Client: The site features a loop arginine close to two methionines. The target is a DUF3581 domain-containing protein from Thiomicrospira: MFLDDFYQTRSHSAHLTSFVIQPEQASRFAKHIAGDFNPLHNPDSKRFCVPGDLLFAVSLMQLGLAKQMTFKFVGMLSDERELTFVPEQPDHYLIQDSDAKTFLSLSHQDCLTQDPQIIAPFIEAYVAFSGESFPHLLVPIMAEHNIMINPARPMVMYESMAVHFDQLPTENMRLAYAGYEIELQGKRAQVALKFSILDGDRQLGHGHKTMLLSGLRDYDPQAMQQVCDDYAQIKSSYAA

The starting minibinder is: MEISFSDEVDYYKDYADFFFDKDDKDEDYEDDLEDLYELIKDVFKKYGGEDDEELLNKLLSYVEDYLD

Predicted structure:
Amino acid sequence: MFLDDFYQTRSHSAHLTSFVIQPEQASRFAKHIAGDFNPLHNPDSKRFCVPGDLLFAVSLMQLGLAKQMTFKFVGMLSDERELTFVPEQPDHYLIQDSDAKTFLSLSHQDCLTQDPQIIAPFIEAYVAFSGESFPHLLVPIMAEHNIMINPARPMVMYESMAVHFDQLPTENMRLAYAGYEIELQGKRAQVALKFSILDGDRQLGHGHKTMLLSGLRDYDPQAMQQVCDDYAQIKSSYAA
Amino acid sequence: MEISFSDEVDYYKDYADFFFDKDDKDEDYEDDLEDLYELIKDVFKKYGGEDDEELLNKLLSYVEDYLD
């Protein structure tokens, strides 16, 4: 299956699905699928972190696509551990470790399809949109509002994402950026990146991704350019 | 659905551990940590109860330890 190289199923019994993500699997997912070259997803990083979008992707492979889906990222997964899907209520699930620590809370209301030929392209489209948001979407927003994160401590938290389908999902879905919303409060901002879900000219649905930016200061064009150049160099080196 | 109070406490412990290291302070370290402290206070305004207050205070104390 599409994600077979990026996690390992451990158990199918006991009414719970369990799985493990190795740091190397998470890194390959970030780079190959998400186009996300953030060093935080390198296995040898002191601050290694599994992309939240990999947990999103595993969830959709297990549950399929629903008319309304909401995901809240509530834990930082920094090492290899056994994770399980825990049904909490109808249409609501948690991903937890063996100590009952929660990493993801999700709602999945009104299942529309469990067809992998539809689910996999959607996962690829969303994860690529989400993984490429920085620097292409966030930097212009920060510049417009005269804010920036601390380059030495880039306090950007992926809070949540949501998807709503007005039309049935198809095999040919793509995402298109649909603007943003921002709420500034002191030295922090909540940013929602909006997207449309399209098949050709048809709009099938919409969604958004929310992030919390903290430790904000005034925008410094030279500092931000250096961050973007460093990121581009990392990305170029991987493709070579 | 709602995230439990203890899940939110664990999340902000992870947040502090991930972004702050007393052995690797930059010149904005203390200001950024103060901002985290205020964020936690704002997020947890919606919670009540005596058990919740004790856990919140332990979390705030945990974050304060990153100053020293």

Consultant: That is target Arg153, near Met155 and Met157. All structures and binding effects here are computed, not measured. Replacements are in the binder; the contact partners I name are the target's.

Client: What does Tyr11→Trp + Leu36→Met do to affinity?

Consultant: It reduces predicted affinity. In the first helix, Tyr11 rests against Val74 and Met157, but the larger tryptophan keeps only Val74. Met36, in the second helix, merely grazes Met155, probably too little to compensate.

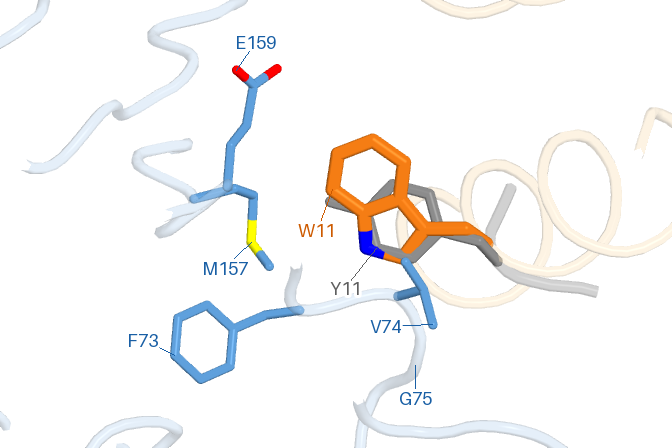
Tyr11→Trp near target Val74 and Met157, with the old side chain gray, the new orange and target residues blue. Dashes in these pictures mark polar contacts in a single prediction; the text counts only contacts that most of the models share.

Client: Is Phe18→Tyr + Phe20→Tyr + Asp32→Ser bad news for binding?

Consultant: Yes, predicted binding suffers badly. Position 18, in the first helix, loses Cys49 and Met76, and loop position 20 loses Met155; hydroxyls may suit these greasy surfaces poorly. In the second helix, Ser32 still hydrogen-bonds but forfeits aspartate's salt bridges to Arg153 and Arg217.

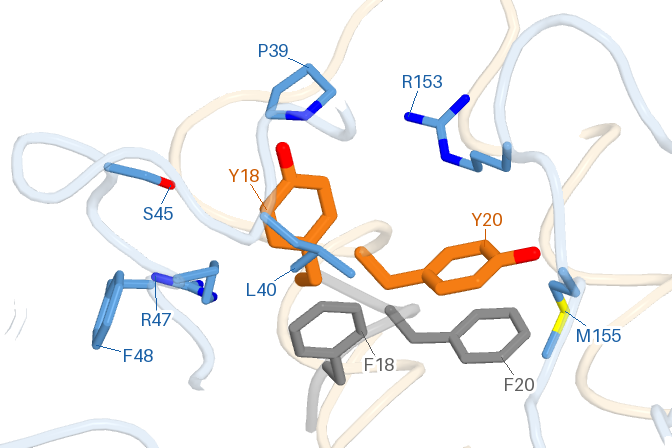
Phe18→Tyr and Phe20→Tyr with target Leu40, Arg47, Arg153 and Met155.

Client: Might Tyr15→Asn + Tyr29→Phe bind more poorly?

Consultant: Yes, far poorer binding is expected, and no reliable pose emerges. Tyr15, in the first helix, covers Met155 and Met157 and hydrogen-bonds to Ser214, whereas Tyr29 only brushes Arg153. Small, polar asparagine seems the likelier culprit.

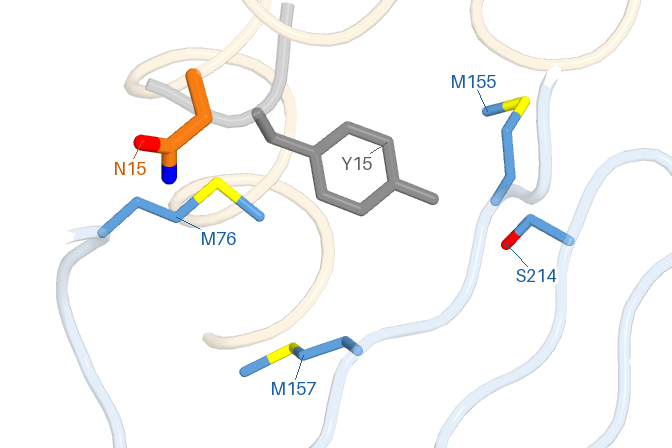
Tyr15→Asn with target Met155, Met157 and Ser214.

Client: After Glu8→Asp + Asp14→Ala + Asp32→Tyr, does binding go down?

Consultant: Yes, sharply in the prediction, leaving the pose uncertain. Glu8 hardly reaches Lys72, but the other two replacements remove well-placed acids: Asp14 pairs with Lys101 and the Met76 backbone, Asp32 with two arginines. Neutral side chains cannot form those salt bridges.

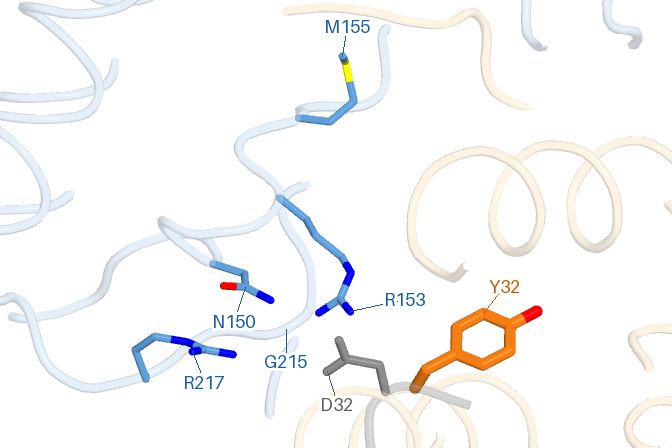
Asp32→Tyr with target Asn150, Arg153 and Arg217.

Client: Say whether Ala16→Val + Asp35→Val hurts or helps.

Consultant: It helps predicted binding, and this variant becomes the incumbent. Position 16 makes no lasting contact either way. In the second helix, Asp35 leans on Lys187 without a salt bridge; valine adds Arg188 and Gly215. Nonpolar packing against the basic side chains' carbon stems may explain the gain, though Val16 could contribute.

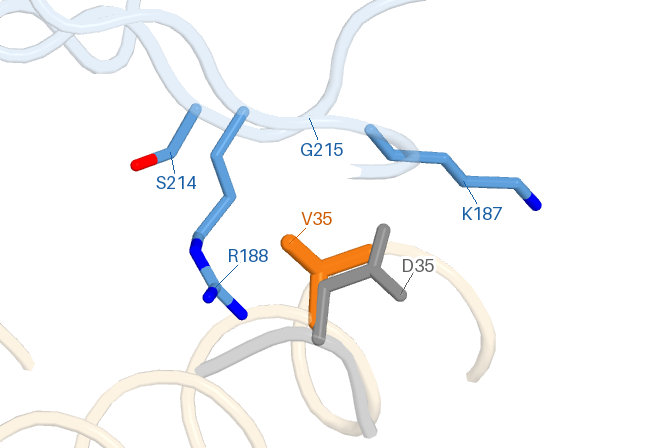
Asp35→Val with target Lys187, Arg188 and Gly215.

Client: What does Phe18→Met + Asp23→Glu + Leu39→Asp do to affinity?

Consultant: It raises predicted affinity, so all three carry into the new incumbent. Flexible Met18 keeps Leu40, Cys49, Met76 and the backbone hydrogen bond to Arg47. Asp39, in the second helix, trades Leu212 packing for an Arg188 salt bridge. Glu23 stays off the interface, while nearby Asp21 now pairs with Arg47. The credit cannot be divided.

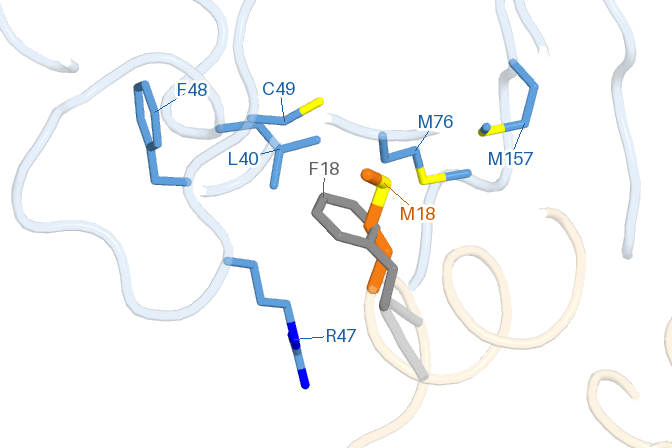
Phe18→Met with target Leu40, Arg47, Cys49 and Met76.

Client: Is Asp7→Glu + Asp42→Pro bad news?

Consultant: Yes, modelled binding suffers. Glu7, in the first helix, retains the hydrogen bond to Thr102. Pro42 drops the Arg188 salt bridge and may distort the second helix. Binder Phe19 also loses its hold on Arg153.

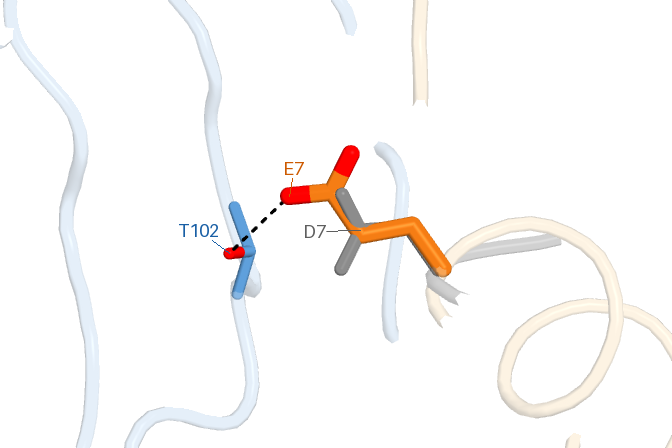
Asp7→Glu beside target Thr102.

Client: Might Tyr11→Trp + Asp39→Leu bind more poorly?

Consultant: Yes, poorer binding is expected. Tryptophan keeps Val74 and Met157 this time and adds a hydrogen bond to the Phe73 backbone. Leu39 still touches Arg188 but cannot pair with its charge, a plausible cost.

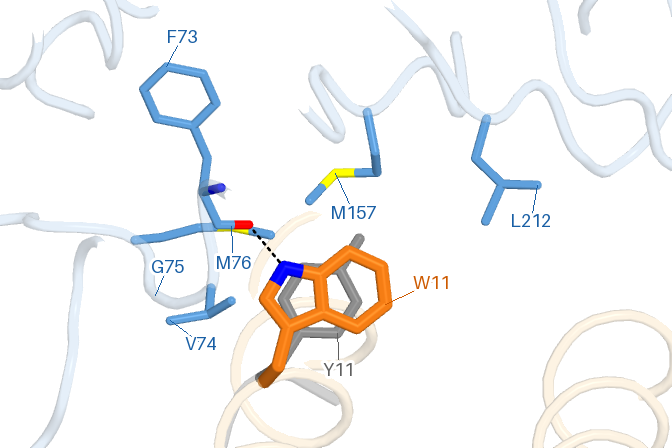
Tyr11→Trp with target Phe73, Val74 and Met157.

Client: After Phe19→Tyr + Tyr29→Phe + Asp39→Leu, does binding go down?

Consultant: Yes, it is predicted to fall. Tyr19 preserves the first helix's packing on Arg153, Pro154, Met155 and Met157, and adds a hydrogen bond to the Val156 backbone. However, Phe29 loosens from Arg153, and Leu39 regains Leu212 at the expense of the salt bridge. Those losses may outweigh the new bond.

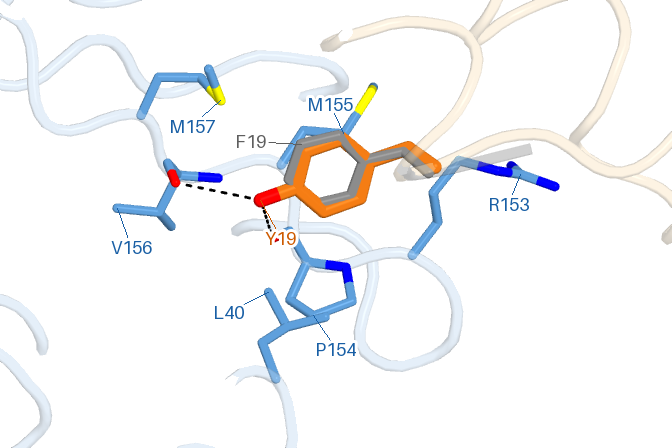
Phe19→Tyr with target Arg153, Met155, Val156 and Met157.

Client: Say whether Tyr15→Asn + Phe19→Tyr hurts or helps.

Consultant: It hurts predicted binding severely, with no dependable pose. Tyr19 fitted in the previous variant, so suspicion again falls on Asn15, which removes a ring from the two methionines.

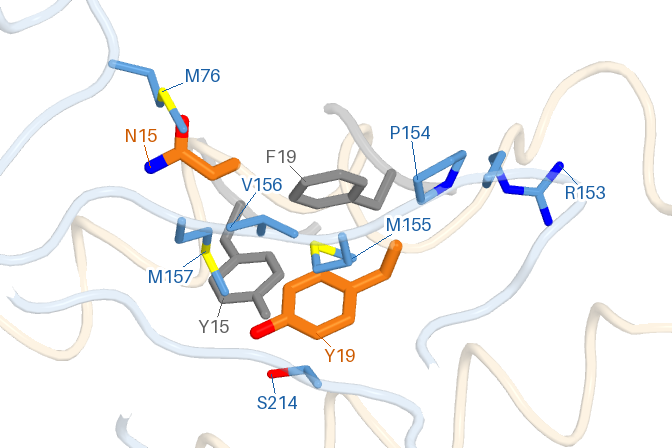
Tyr15→Asn and Phe19→Tyr with target Arg153, Met155 and Met157.

Client: What does Tyr11→Trp + Asp39→Leu + Lys41→Glu do to affinity?

Consultant: It reduces computed affinity. Trp11 again bonds to the Phe73 backbone, and Leu39 again lacks the salt bridge. Position 41 has no stable target contact with either charge, and reversing it does not rescue the pair.

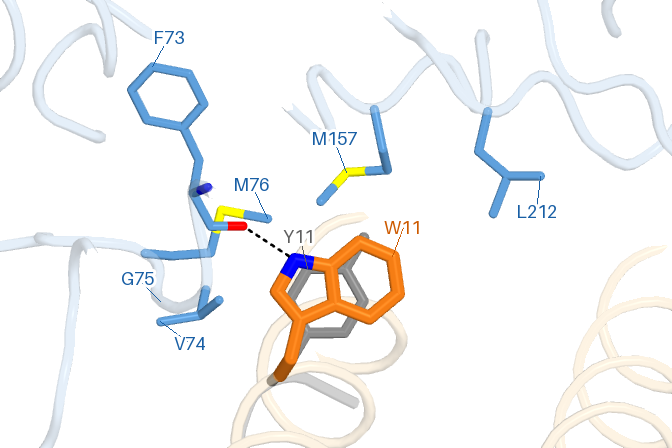
Tyr11→Trp beside target Phe73, Val74 and Met157.

Client: Is Phe19→Tyr + Asp21→Ala + Asp28→Glu bad news?

Consultant: Yes, predicted binding suffers greatly, and the binder shifts. Ala21 gives up the loop's salt bridge to Arg47, and Tyr19 retains only Arg153. Glu28, in the second helix, still pairs with Arg217 but no longer packs against it. Losing the loop's anchor may permit the movement.

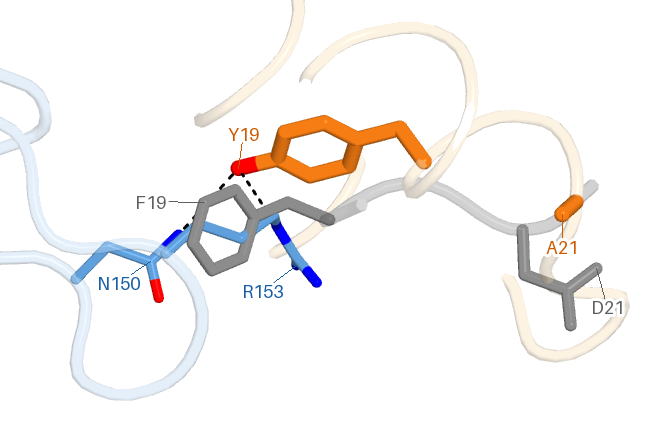
Phe19→Tyr and Asp21→Ala near target Asn150 and Arg153, with the old binder laid onto the new pose.

Client: Might Asp21→Ser + Asp39→Lys bind more poorly?

Consultant: Yes, much poorer binding is expected, in a displaced pose. Both positions leave the target, breaking salt bridges to Arg47 and Arg188. Serine has no charge to offer, and lysine is probably repelled by Arg188.

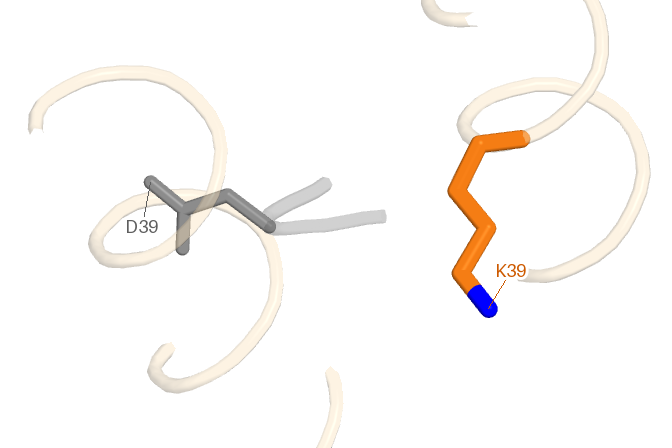
Asp39→Lys, with the old binder laid onto the new pose and no target residue close enough to draw.

Client: After Phe20→Val + Asp32→Glu + Asp42→Asn, does binding go down?

Consultant: Yes, steeply in the prediction, with no trustworthy pose. Valine offers less surface to Arg153 and Met155, and Asn42 has no charge for Arg188. Glu32 remains acidic but may be too long for aspartate's niche among Asn150, Arg153 and Arg217.

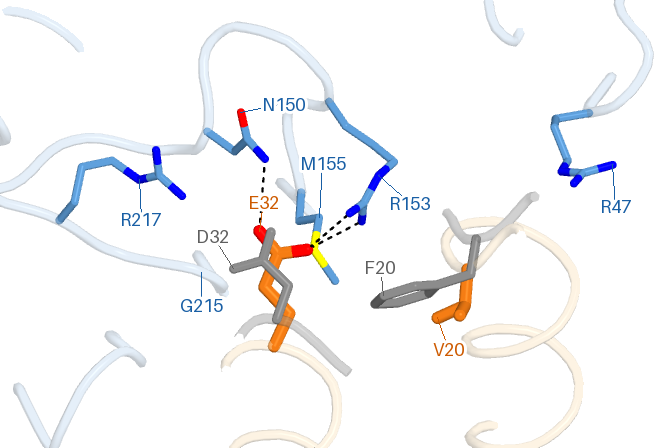
Phe20→Val and Asp32→Glu with target Asn150, Arg153, Met155 and Arg217.

Client: Say whether Asp28→Gln + Asp39→Glu + Asp42→Asn hurts or helps.

Consultant: It hurts modelled binding greatly, and the binder moves. Gln28 loses Arg217 and Asn42 loses Arg188. Glu39 hydrogen-bonds to Ser214 and the Gly215 backbone instead of forming its salt bridge. The second helix apparently needs those charge pairs. Binder Ile3 and Tyr11 also leave Val74.

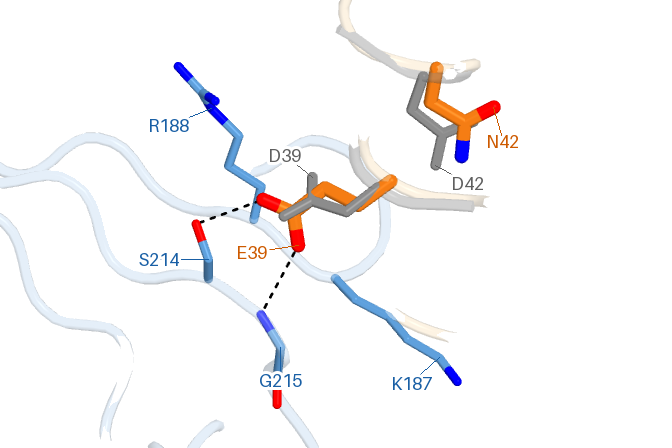
Asp39→Glu and Asp42→Asn near target Arg188, Ser214 and Gly215, with the old binder laid onto the new pose.

Client: What does Tyr15→Leu + Phe20→Leu + Asp32→Glu do to affinity?

Consultant: It greatly reduces predicted affinity, and the pose is unresolved. Leucine is hydrophobic but may not replace the flat rings lying on Met155, Met157 and Arg153. Glu32 again lengthens a closely connected side chain, so the cause stays ambiguous.

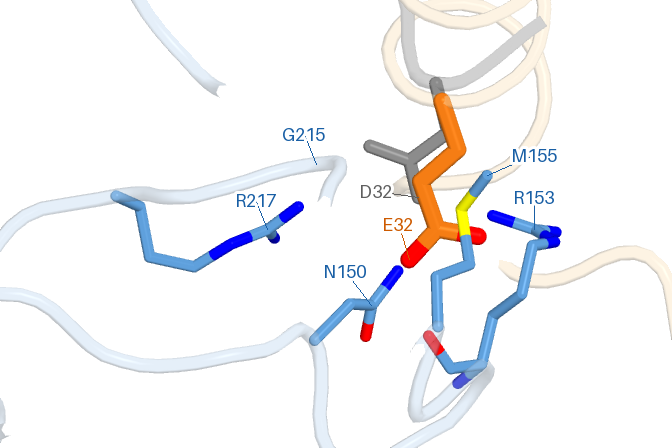
Asp32→Glu with target Asn150, Arg153 and Arg217, the variant laid onto the earlier design's pose.

Client: Which design comes out best?

Consultant: The incumbent, carrying Ala16→Val + Phe18→Met + Asp23→Glu + Asp35→Val + Leu39→Asp. It is predicted to bind better than the start, with a confidently modelled interface: MEISFSDEVDYYKDYVDMFFDKEDKDEDYEDDLEVLYEDIKDVFKKYGGEDDEELLNKLLSYVEDYLD

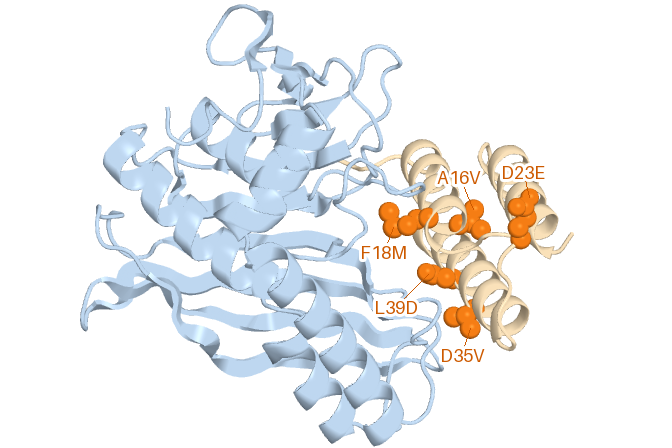
The final complex, target pale blue and binder pale orange, with side chains that differ from the start as orange spheres.

Client: What does this target want from a binder?

Consultant: The predictions favor a hydrophobic center ringed by acids. Binder Tyr11, Tyr15, Phe19 and Phe20 cover the surface formed by target Val74, Arg153, Met155 and Met157. Binder Met18 fits against Leu40, Cys49 and Met76, and Val35 against Lys187 and Arg188.

Around them, binder aspartates meet target bases: 14 with Lys101, 21 with Arg47, 26 and 32 with Arg153, 28 and 32 with Arg217, and 39 and 42 with Arg188.

The predictions disfavor shrinking the rings at 15 and 20, tryptophan at 11, proline at 42, neutralizing or reversing the paired acids, and lengthening Asp32. Extra hydrogen bonds alone do not ensure a gain. Every variant combines replacements, so these individual preferences remain inferences.